# Ranking antibody variants against a Corynebacterium glutaredoxin family protein

The starting design was an antibody Fv, a pair of heavy and light variable domains, modelled against a helix and neighbouring strands of a glutaredoxin family protein from Corynebacterium.

Target sequence: MKTVELMVRSTCGSCERVAAQIAPVVEKCGAELMLVDVDLDPDNAAEYGDRVPVVVIDGEELACWEVDNADLEAALLA

Starting design: VH: QVQLVQSGAEVKKPGASVKVSCKAFGYTFTDYSIHWVRQAPGQGLEWVGWIYSDSGLTRYAQKFQGRVTMTRDTSISTAYMELSRLRSDDTAVYYCARQDLDTLFLIDSWGQGTMVTVSS VL: DIQMTQSPSSVSASVGDRVTIACQASQYMSYFLNWYQQRPGKAPQLLIYAASSLHSGVPSRFSGSGSGTDFTLTINSLQPEDFATYYCQQAERSPKTFGGGTKLEIK

In silico complex, binder last:
């Protein structure tokens, strides 16, 4: 079972939209979704903070700012 | 119009199993998921798990992992929840509910509930 | 797992009152938070989905708001039919946990 981490920030409006966009795909693919507030971890804030939202699958970044659901599905089923 | 019709009430002894059915009408069964939610007398709602009707993929709440099995028969548009090794605190009304993907995680159609009573 | 903490557990109010019910998530989530009304002996009925969207046929005196961790349901100008138990549910990801419920009683 793969884990999708969506790196987010509470002040990021597009983060909510991307979370809503990907949640159905992650569920249908049998993966786990976690929304990770980058401001709770200084390493995450440094790496992702000015690029949120960032889609990370099992520790490997797939996309930032926007994601194609077909790309996400393909990555989850690989 | 969407309707979920559940099997009738059950009385069971501790240690037994129960299997509740949920027959779907008025929509394409394989395009959605069925959620199971229970409510003990006088208590709140507790999510048990879901099954995706097409693939048969399931997820269970950790509390039920190892005791619950959710299945479906797509030929008769019916979902099932089986709970084993019953104990008295499993006494509850068990609901099935459909997730409507057209409105993004909308759970708008509930079965009438099935009372399962576990007593000596 | 996301825990949903709902408050208050009960509230007494009069017809015409405004009531606010809170629901707090233990982890950040977007906005797939549902609110349900349940009358005694009946299945729950959806009021609000996606934190703020009214389900079809629900009176406009019901409203929802919030995202992230803090969500509210507001009932303006209570009517006699509004005396019921209310539940929030996070529906974004499994397990799709419910709040503990708020029983709204006539004063």
């Amino acid at each position: 079972m793969k884990t999708v981490e969506l790196m987010v920030r509470s002040t990021c409006g597009s983060c909510e939209r991307v979370a809503a966009q990907i949640a159905p795909v992650v569920e249908k693919c049998g993966a786990e979704l976690m929304l990770v507030d980058v401001d709770l971890d200084p390493d995450n804030a440094a790496e992702y903070g000015d690029r949120v939202p960032v889609v990370v699958i099992d520790g490997e970044e797939l996309a930032c700012w926007e994601v194609d659901n077909a790309d996400l599905e393909a990555a989850l089923l690989a | 119009q969407v309707q979920l019709v559940q099997s009738g009430a059950e009385v069971k002894k501790p240690g037994a199993s129960v299997k509740v059915s949920c027959k779907a009408f008025g929509y394409t069964f394989t395009d959605y998921s069925i959620h199971w939610v229970r409510q003990a007398p006088g208590q709140g709602l507790e999510w048990v798990g879901w099954i995706y009707s097409d693939s048969g993929l399931t997820r269970y709440a950790q509390k039920f992992q190892g005791r619950v099995t959710m299945t479906r028969d797509t030929s008769i548009s019916t979902a099932y929840m089986e709970l084993s090794r019953l104990r008295s605190d499993d006494t509850a009304v068990y609901y099935c509910a459909r997730q409507d993907l057209d409105t993004l995680f909308l759970i708008d159609s509930w079965g009438q509930g099935t009372m399962v009573t576990v007593s000596s | 797992d996301i825990q949903m903490t709902q408050s208050p557990s009960s509230v007494s109010a009069s017809v015409g009152d405004r009531v606010t019910i809170a629901c707090q998530a233990s982890q950040y989530m977007s906005y797939f938070l549902n609110w349900y009304q349940q009358r005694p002996g009946k299945a729950p009925q959806l009021l609000i989905y996606a934190a703020s969207s009214l389900h079809s046929g629900v009176p406009s005196r019901f409203s929802g708001s919030g995202s992230g961790t803090d969500f509210t349901l507001t009932i303006n100008s209570l009517q006699p039919e509004d005396f019921a138990t209310y539940y929030c549910q996070q529906a974004e990801r499994s397990p799709k946990t419910f709040g503990g419920g708020t029983k709204l009683e006539i004063k």

All structures and binding outcomes here were computed, not measured. Numbering runs sequentially along each chain, and antibody residues are marked heavy or light.

Target E27, on the helix, lay against heavy W50, accepted a hydrogen bond from heavy Q99 and formed a salt bridge with light K96. The light CDR1 loop covered target E16 and A20 and reached D37, while the heavy chain met target A23, P24, K28 and the loop at G30. Each step mutated the baseline, meaning the best design so far, and was compared with it.

## Step 1: Heavy L57N

Heavy L57N was predicted to weaken binding. The CDR2 leucine had rested against target G30, but the asparagine variant could not be placed reliably. A polar amide may have suited that spot less than a nonpolar side chain did. The starting design remained the baseline.

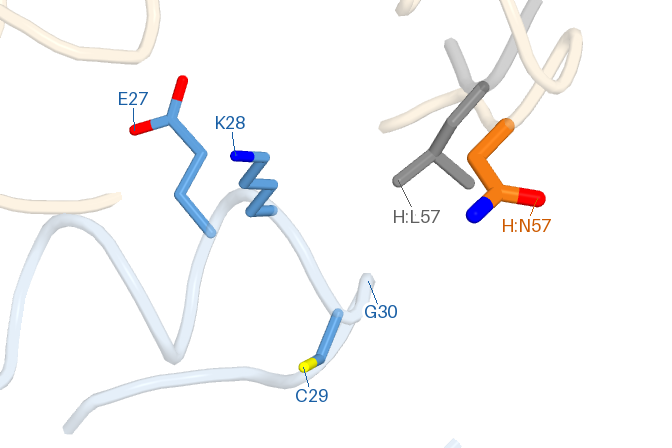
Heavy L57N is shown near target E27, K28, C29 and G30, with the old side chain gray, the new one orange and target residues blue. Each close-up shows one of several predicted models, with close polar atoms joined by dashes; the text counts only contacts that most of the models share.

## Step 2: Light R93V and K96H

With light R93V and K96H, the antibody was less likely to bind, by the model. In CDR3, light R93 had contacted target L33, and light K96 had paired with target E27. The new pose was uncertain. Histidine, shorter and mostly neutral, would probably replace that lysine poorly, but the mutations were not tested separately. Neither was kept.

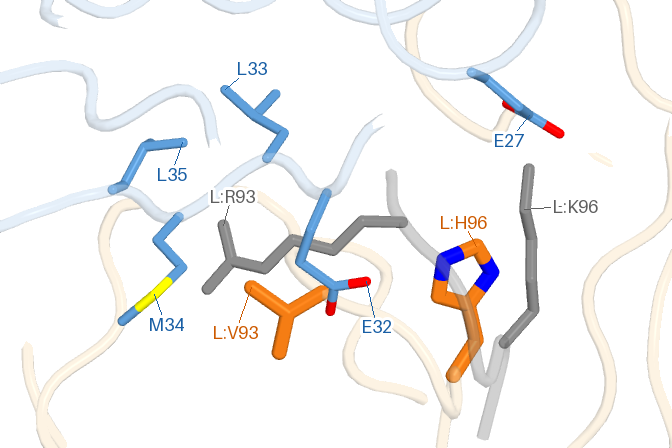
Light R93V and K96H are shown with target E27, E32, L33, M34 and L35.

## Step 3: Light E92V

Light E92V was predicted to strengthen binding greatly. The CDR3 glutamate had only grazed target A23, E27 and L35, whereas valine settled against L35. Light Y28 also gained contact with target V8, and light R93 formed a salt bridge with target E32. Valine plausibly helped both by covering a hydrophobic strand residue and by removing a negative charge near target E27. This variant became the baseline.

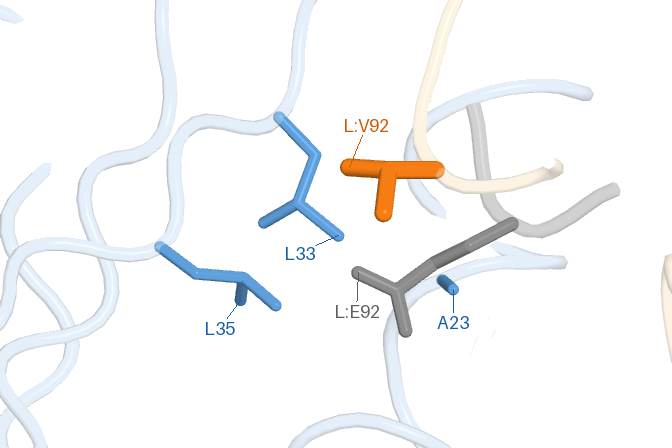
Light E92V is shown with target A23, L33 and L35.

## Step 4: Heavy Q99L and light K96N

The variant carrying heavy Q99L and light K96N was expected to be a much weaker binder. The hydrogen bond and salt bridge from these positions to target E27 disappeared, and neither replacement held a consistent contact. Light F32 also lost target A23. Depriving the carboxylate of its polar partners was the likely cost, although each mutation's share was unknown. Both were discarded.

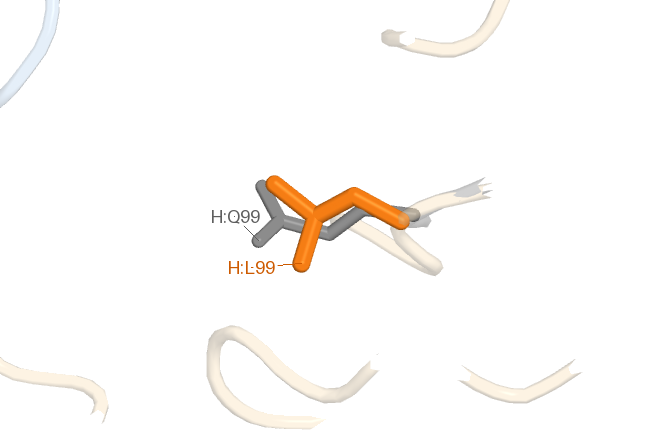
Heavy Q99L is shown with the old binder laid onto the new pose and no target residue close enough to draw.

## Step 5: Heavy R59W

Heavy R59W was predicted to diminish binding sharply. The CDR2 arginine had donated a hydrogen bond to the backbone of target G30. No dependable pose emerged for the variant, but a bulky, rigid indole may have been unable to reproduce the reach of arginine. The baseline stood.

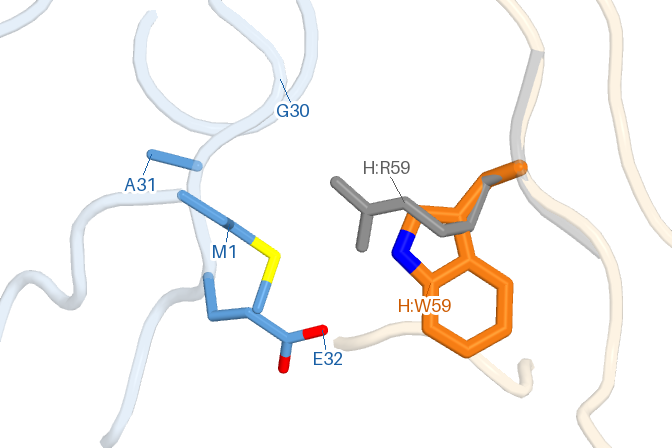
Heavy R59W, laid onto the earlier design's pose, is shown with target M1, G30, A31 and E32.

## Step 6: Heavy R59S and light Y28V

Heavy R59S with light Y28V made the antibody far less likely to bind, by the model. Heavy R59 had bonded to the target G30 backbone, and light Y28 had covered target V8 and L35. The shorter replacements may have fallen short of these partners, though the variant's placement was too uncertain to tell. Neither was carried forward.

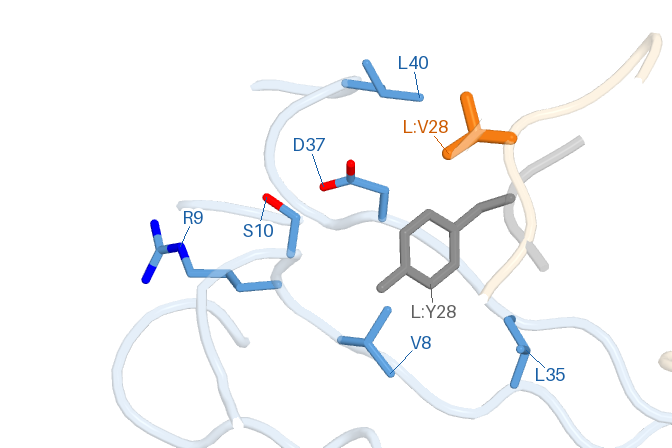
Light Y28V, laid onto the earlier design's pose, is shown near target V8, S10, L35 and D37.

## Step 7: Heavy L104G

Heavy L104G was predicted to weaken binding. This CDR3 leucine had spanned target A23, P24 and E27, whereas glycine merely brushed P24. Heavy Q99 lost its bond to target E27, and light F32 lost target A23. Heavy L101 gained packing and heavy D102 a salt bridge at target K28, but these apparently could not make up for uncovering the helix. Leucine was retained.

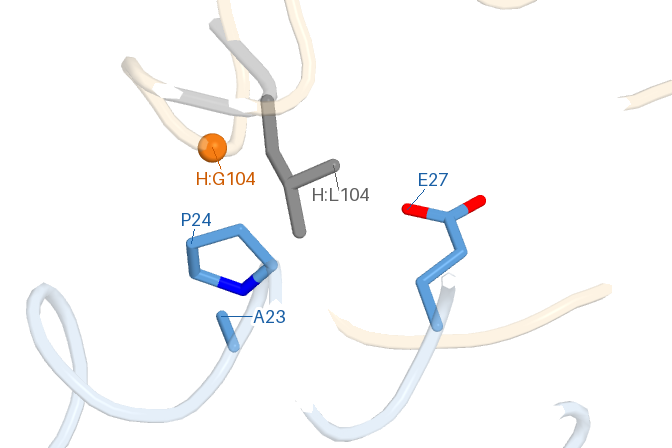
Heavy L104G is shown with target A23, P24 and E27.

## Step 8: Light Y31T and S94Q

Together, light Y31T and S94Q were predicted to boost binding. Threonine preserved the tyrosine's contact with target E16 and added a hydrogen bond to it. Light S94 had skimmed target E27 and E32, and glutamine skimmed only E27, while light F32 lost target A23. The new bond to a carboxylate was a plausible source of the gain, but neither mutation was isolated. Both entered the baseline.

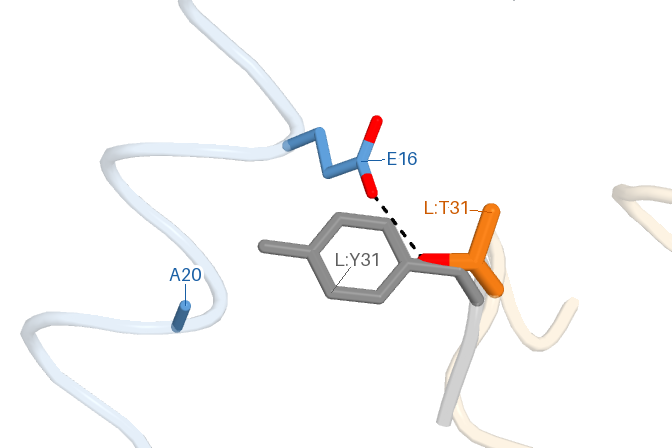
Light Y31T is shown with target E16 and A20.

## Step 9: Heavy D102G

The heavy D102G variant was expected to be a weaker binder. The CDR3 aspartate had only marginal contact with target P24, glycine had none that persisted, and heavy F105 gained packing against that proline. These contacts did not explain the decline; glycine may have made the loop too flexible. The mutation was dropped.

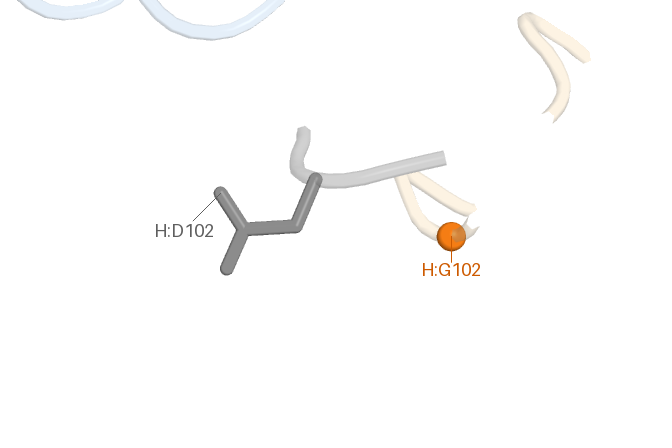
Heavy D102G is shown with the old binder laid onto the new pose and no target residue near enough to include.

## Step 10: Heavy Y52N and light T31N

Heavy Y52N with light T31N made the antibody more likely to bind, by the model. The heavy mutation gave up most of the contact with target K28, and light N31 stayed against target E16 without the threonine's hydrogen bond. Elsewhere, light F32 regained target A23 and light R93 reached target M34. The benefit may therefore have come from better seating of the light chain, and the threonine's bond appeared dispensable. Both mutations were kept.

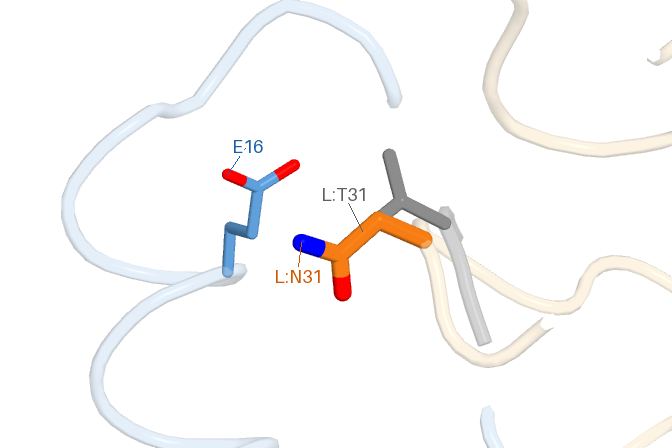
Light T31N is shown beside target E16.

## Step 11: Heavy L104F and light Q94E

Heavy L104F and light Q94E were predicted to weaken binding severely. Phenylalanine covered target A23, P24 and E27, as leucine had. Light Q94, which by now donated a hydrogen bond to target E27, became a negative charge beside that carboxylate. Light R93 lost packing against target E32, although heavy L57 and R59 gained contacts with target G30 and A31, respectively. Repulsion was the likeliest explanation, but a cost from the larger ring could not be excluded. The pair was rejected.

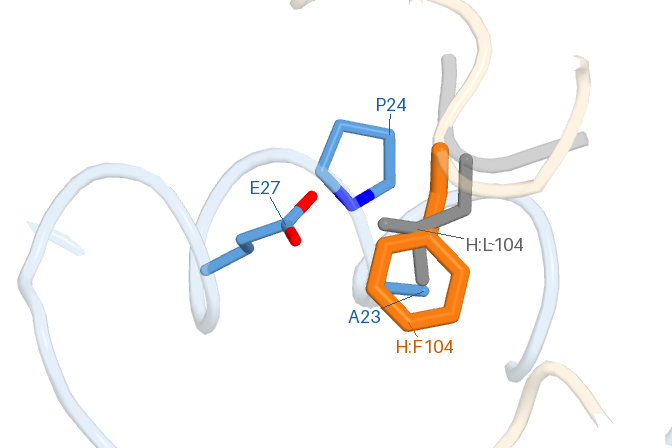
Heavy L104F is shown with target A23, P24 and E27.

## Step 12: Heavy T103L

Heavy T103L left predicted binding essentially unchanged. The CDR3 threonine had lain at the fringe of target P24, and leucine found no lasting contact. Its extra hydrophobic surface apparently had nothing to cover, and the baseline stayed as it was.

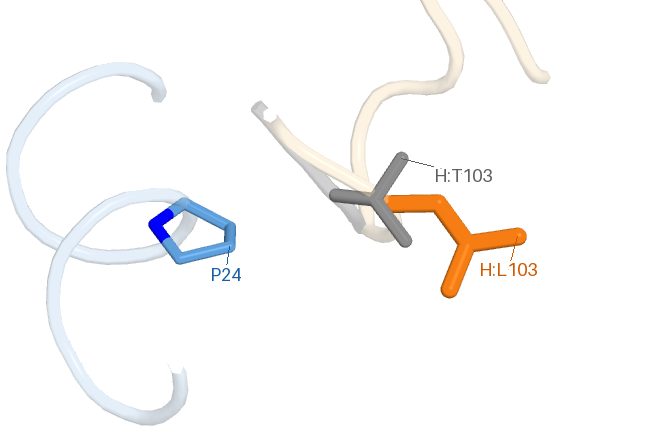
Heavy T103L is shown near target P24.

## Step 13: Heavy L57V

Heavy L57V was predicted to diminish binding. Leucine had lightly touched the target from E27 to G30, whereas valine grazed only G30, and heavy R59 lost its backbone hydrogen bond there. Since asparagine had also fared worse, leucine's shape and reach probably mattered beyond its nonpolar character. Leucine stayed.

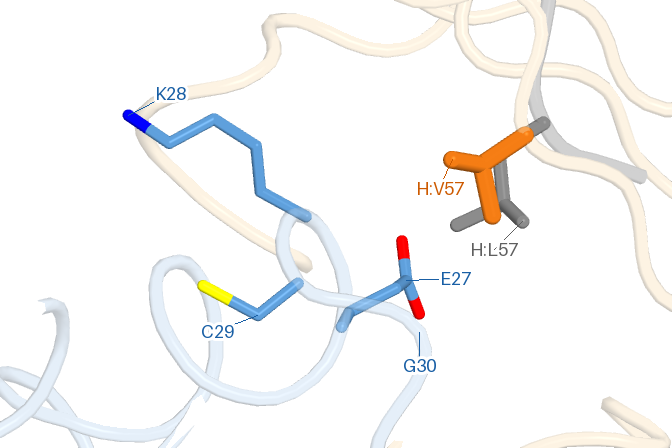
Heavy L57V is shown with target E27, K28, C29 and G30.

## Step 14: Light Y28S and S30N

With light Y28S and S30N, the antibody was expected to be a far weaker binder. The tyrosine had lain across target V8, S10 and L35, but serine scarcely reached L35. Light N30 made fuller contact with target E16, while light N31 lost that residue and light V92 lost target L35. Heavy W50 and N52 gained contacts at target K28. Uncovering the strands probably outweighed these gains, though the two mutations were not separated. Neither was retained.

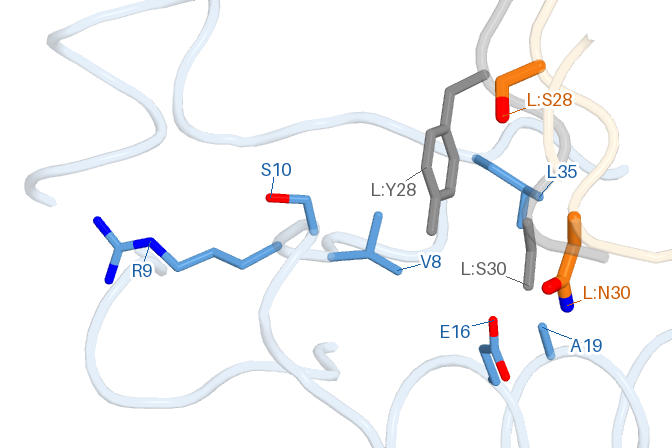
Light Y28S and S30N are shown with target V8, S10, E16, A19 and L35.

## Step 15: Heavy W50K and light Y28I

Heavy W50K with light Y28I was predicted to weaken binding greatly. Lysine exchanged the tryptophan's packing against target E27 for a salt bridge, and isoleucine kept target V8 and L35 but not S10. Heavy Q99 lost its bond to target E27, heavy L104 lost target P24, and light R93 lost target M34. One or both aromatic side chains may have supported the surrounding interface in a way the new charge pair could not. The baseline was unchanged.

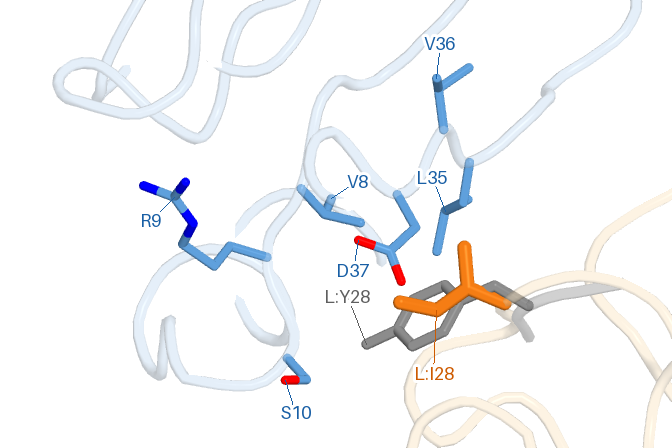
Light Y28I is shown near target V8, S10, L35 and D37.

## Step 16: Light A91V

Light A91V was predicted to strengthen binding. Neither alanine nor valine contacted the target consistently, so direct contacts offered no explanation. The larger side chain may have steadied light CDR3, whose neighbouring residues faced the target. The mutation joined the baseline.

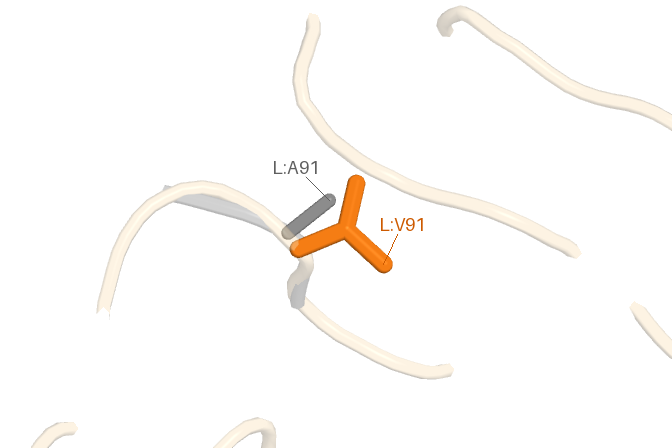
Light A91V is shown with no target residue close enough to draw.

## Step 17: Heavy T103I

With heavy T103I, the antibody was about as likely to bind as before, by the model. Threonine's glancing contact with target P24 gave way to no stable contact. As with leucine, the result suggested a position that contributed little to the interface. Threonine remained in the baseline.

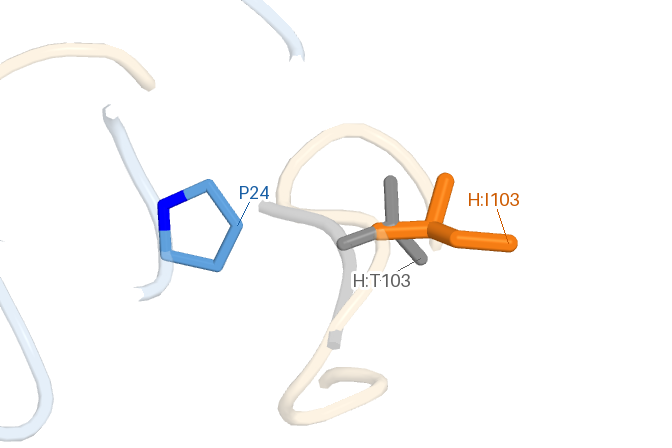
Heavy T103I is shown near target P24.

## Step 18: Light M29W

Light M29W was predicted to diminish binding. Tryptophan pressed against target L35, which the CDR1 methionine had only brushed, but light V92 shifted from target L35 to A23. Light F32 lost target A23 and heavy Q99 lost its bond to target E27, although light S67 gained one to target E16. The large ring seemed to displace existing contacts, and it was not kept.

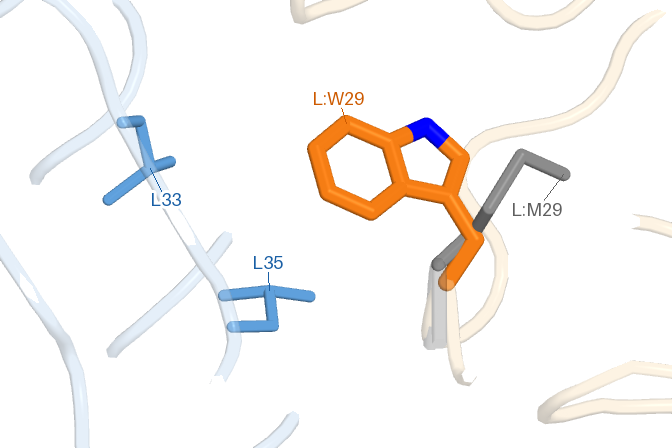
Light M29W is shown with target L33 and L35.

## The final design

The best design overall was the baseline set in step 16, which was expected to be a much stronger binder than the start. It differed from the start by heavy Y52N and light Y31N, A91V, E92V and S94Q, and its interface was predicted with confidence.

Final design: VH: QVQLVQSGAEVKKPGASVKVSCKAFGYTFTDYSIHWVRQAPGQGLEWVGWINSDSGLTRYAQKFQGRVTMTRDTSISTAYMELSRLRSDDTAVYYCARQDLDTLFLIDSWGQGTMVTVSS VL: DIQMTQSPSSVSASVGDRVTIACQASQYMSNFLNWYQQRPGKAPQLLIYAASSLHSGVPSRFSGSGSGTDFTLTINSLQPEDFATYYCQQVVRQPKTFGGGTKLEIK

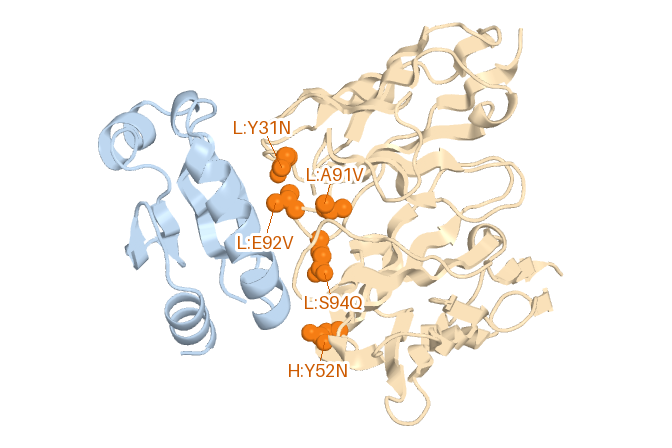
The final complex is shown with the target pale blue, the binder pale orange and side chains that differ from the start as orange spheres.

## What this target wants from a binder

The predictions favored surrounding target E27 with hydrogen bond donors at heavy Q99 and light Q94, a positive charge at light K96 and an aromatic face at heavy W50. Complementary charges also paired heavy D102 with target K28 and light R93 with target E32 in the final model.

They also favored nonpolar cover for the helix and strands. Heavy L104 lay over target A23 and P24, light F32 over target A19, A23 and L35, and the ring of light Y28 over target V8, L35 and D37. The clearest gain from one mutation came from a small hydrophobic residue at light 92, against target L35. Beside target E16, the preferred variants carried a compact polar residue at light 31, although it always changed alongside another position. Valine at light 91 was favored without a steady target contact.

The predictions argued against acidic residues at light 92 or 94, removing the polar partners of target E27, glycine at heavy 102 or 104, and tryptophan at heavy 59 or light 29. Both replacements for heavy L57 fared worse, and every variant lacking light Y28 fared far worse, though each carried a second mutation. A new contact was not enough to improve predicted binding when it came with the loss of heavy Q99's bond to target E27 or light V92's hold on target L35.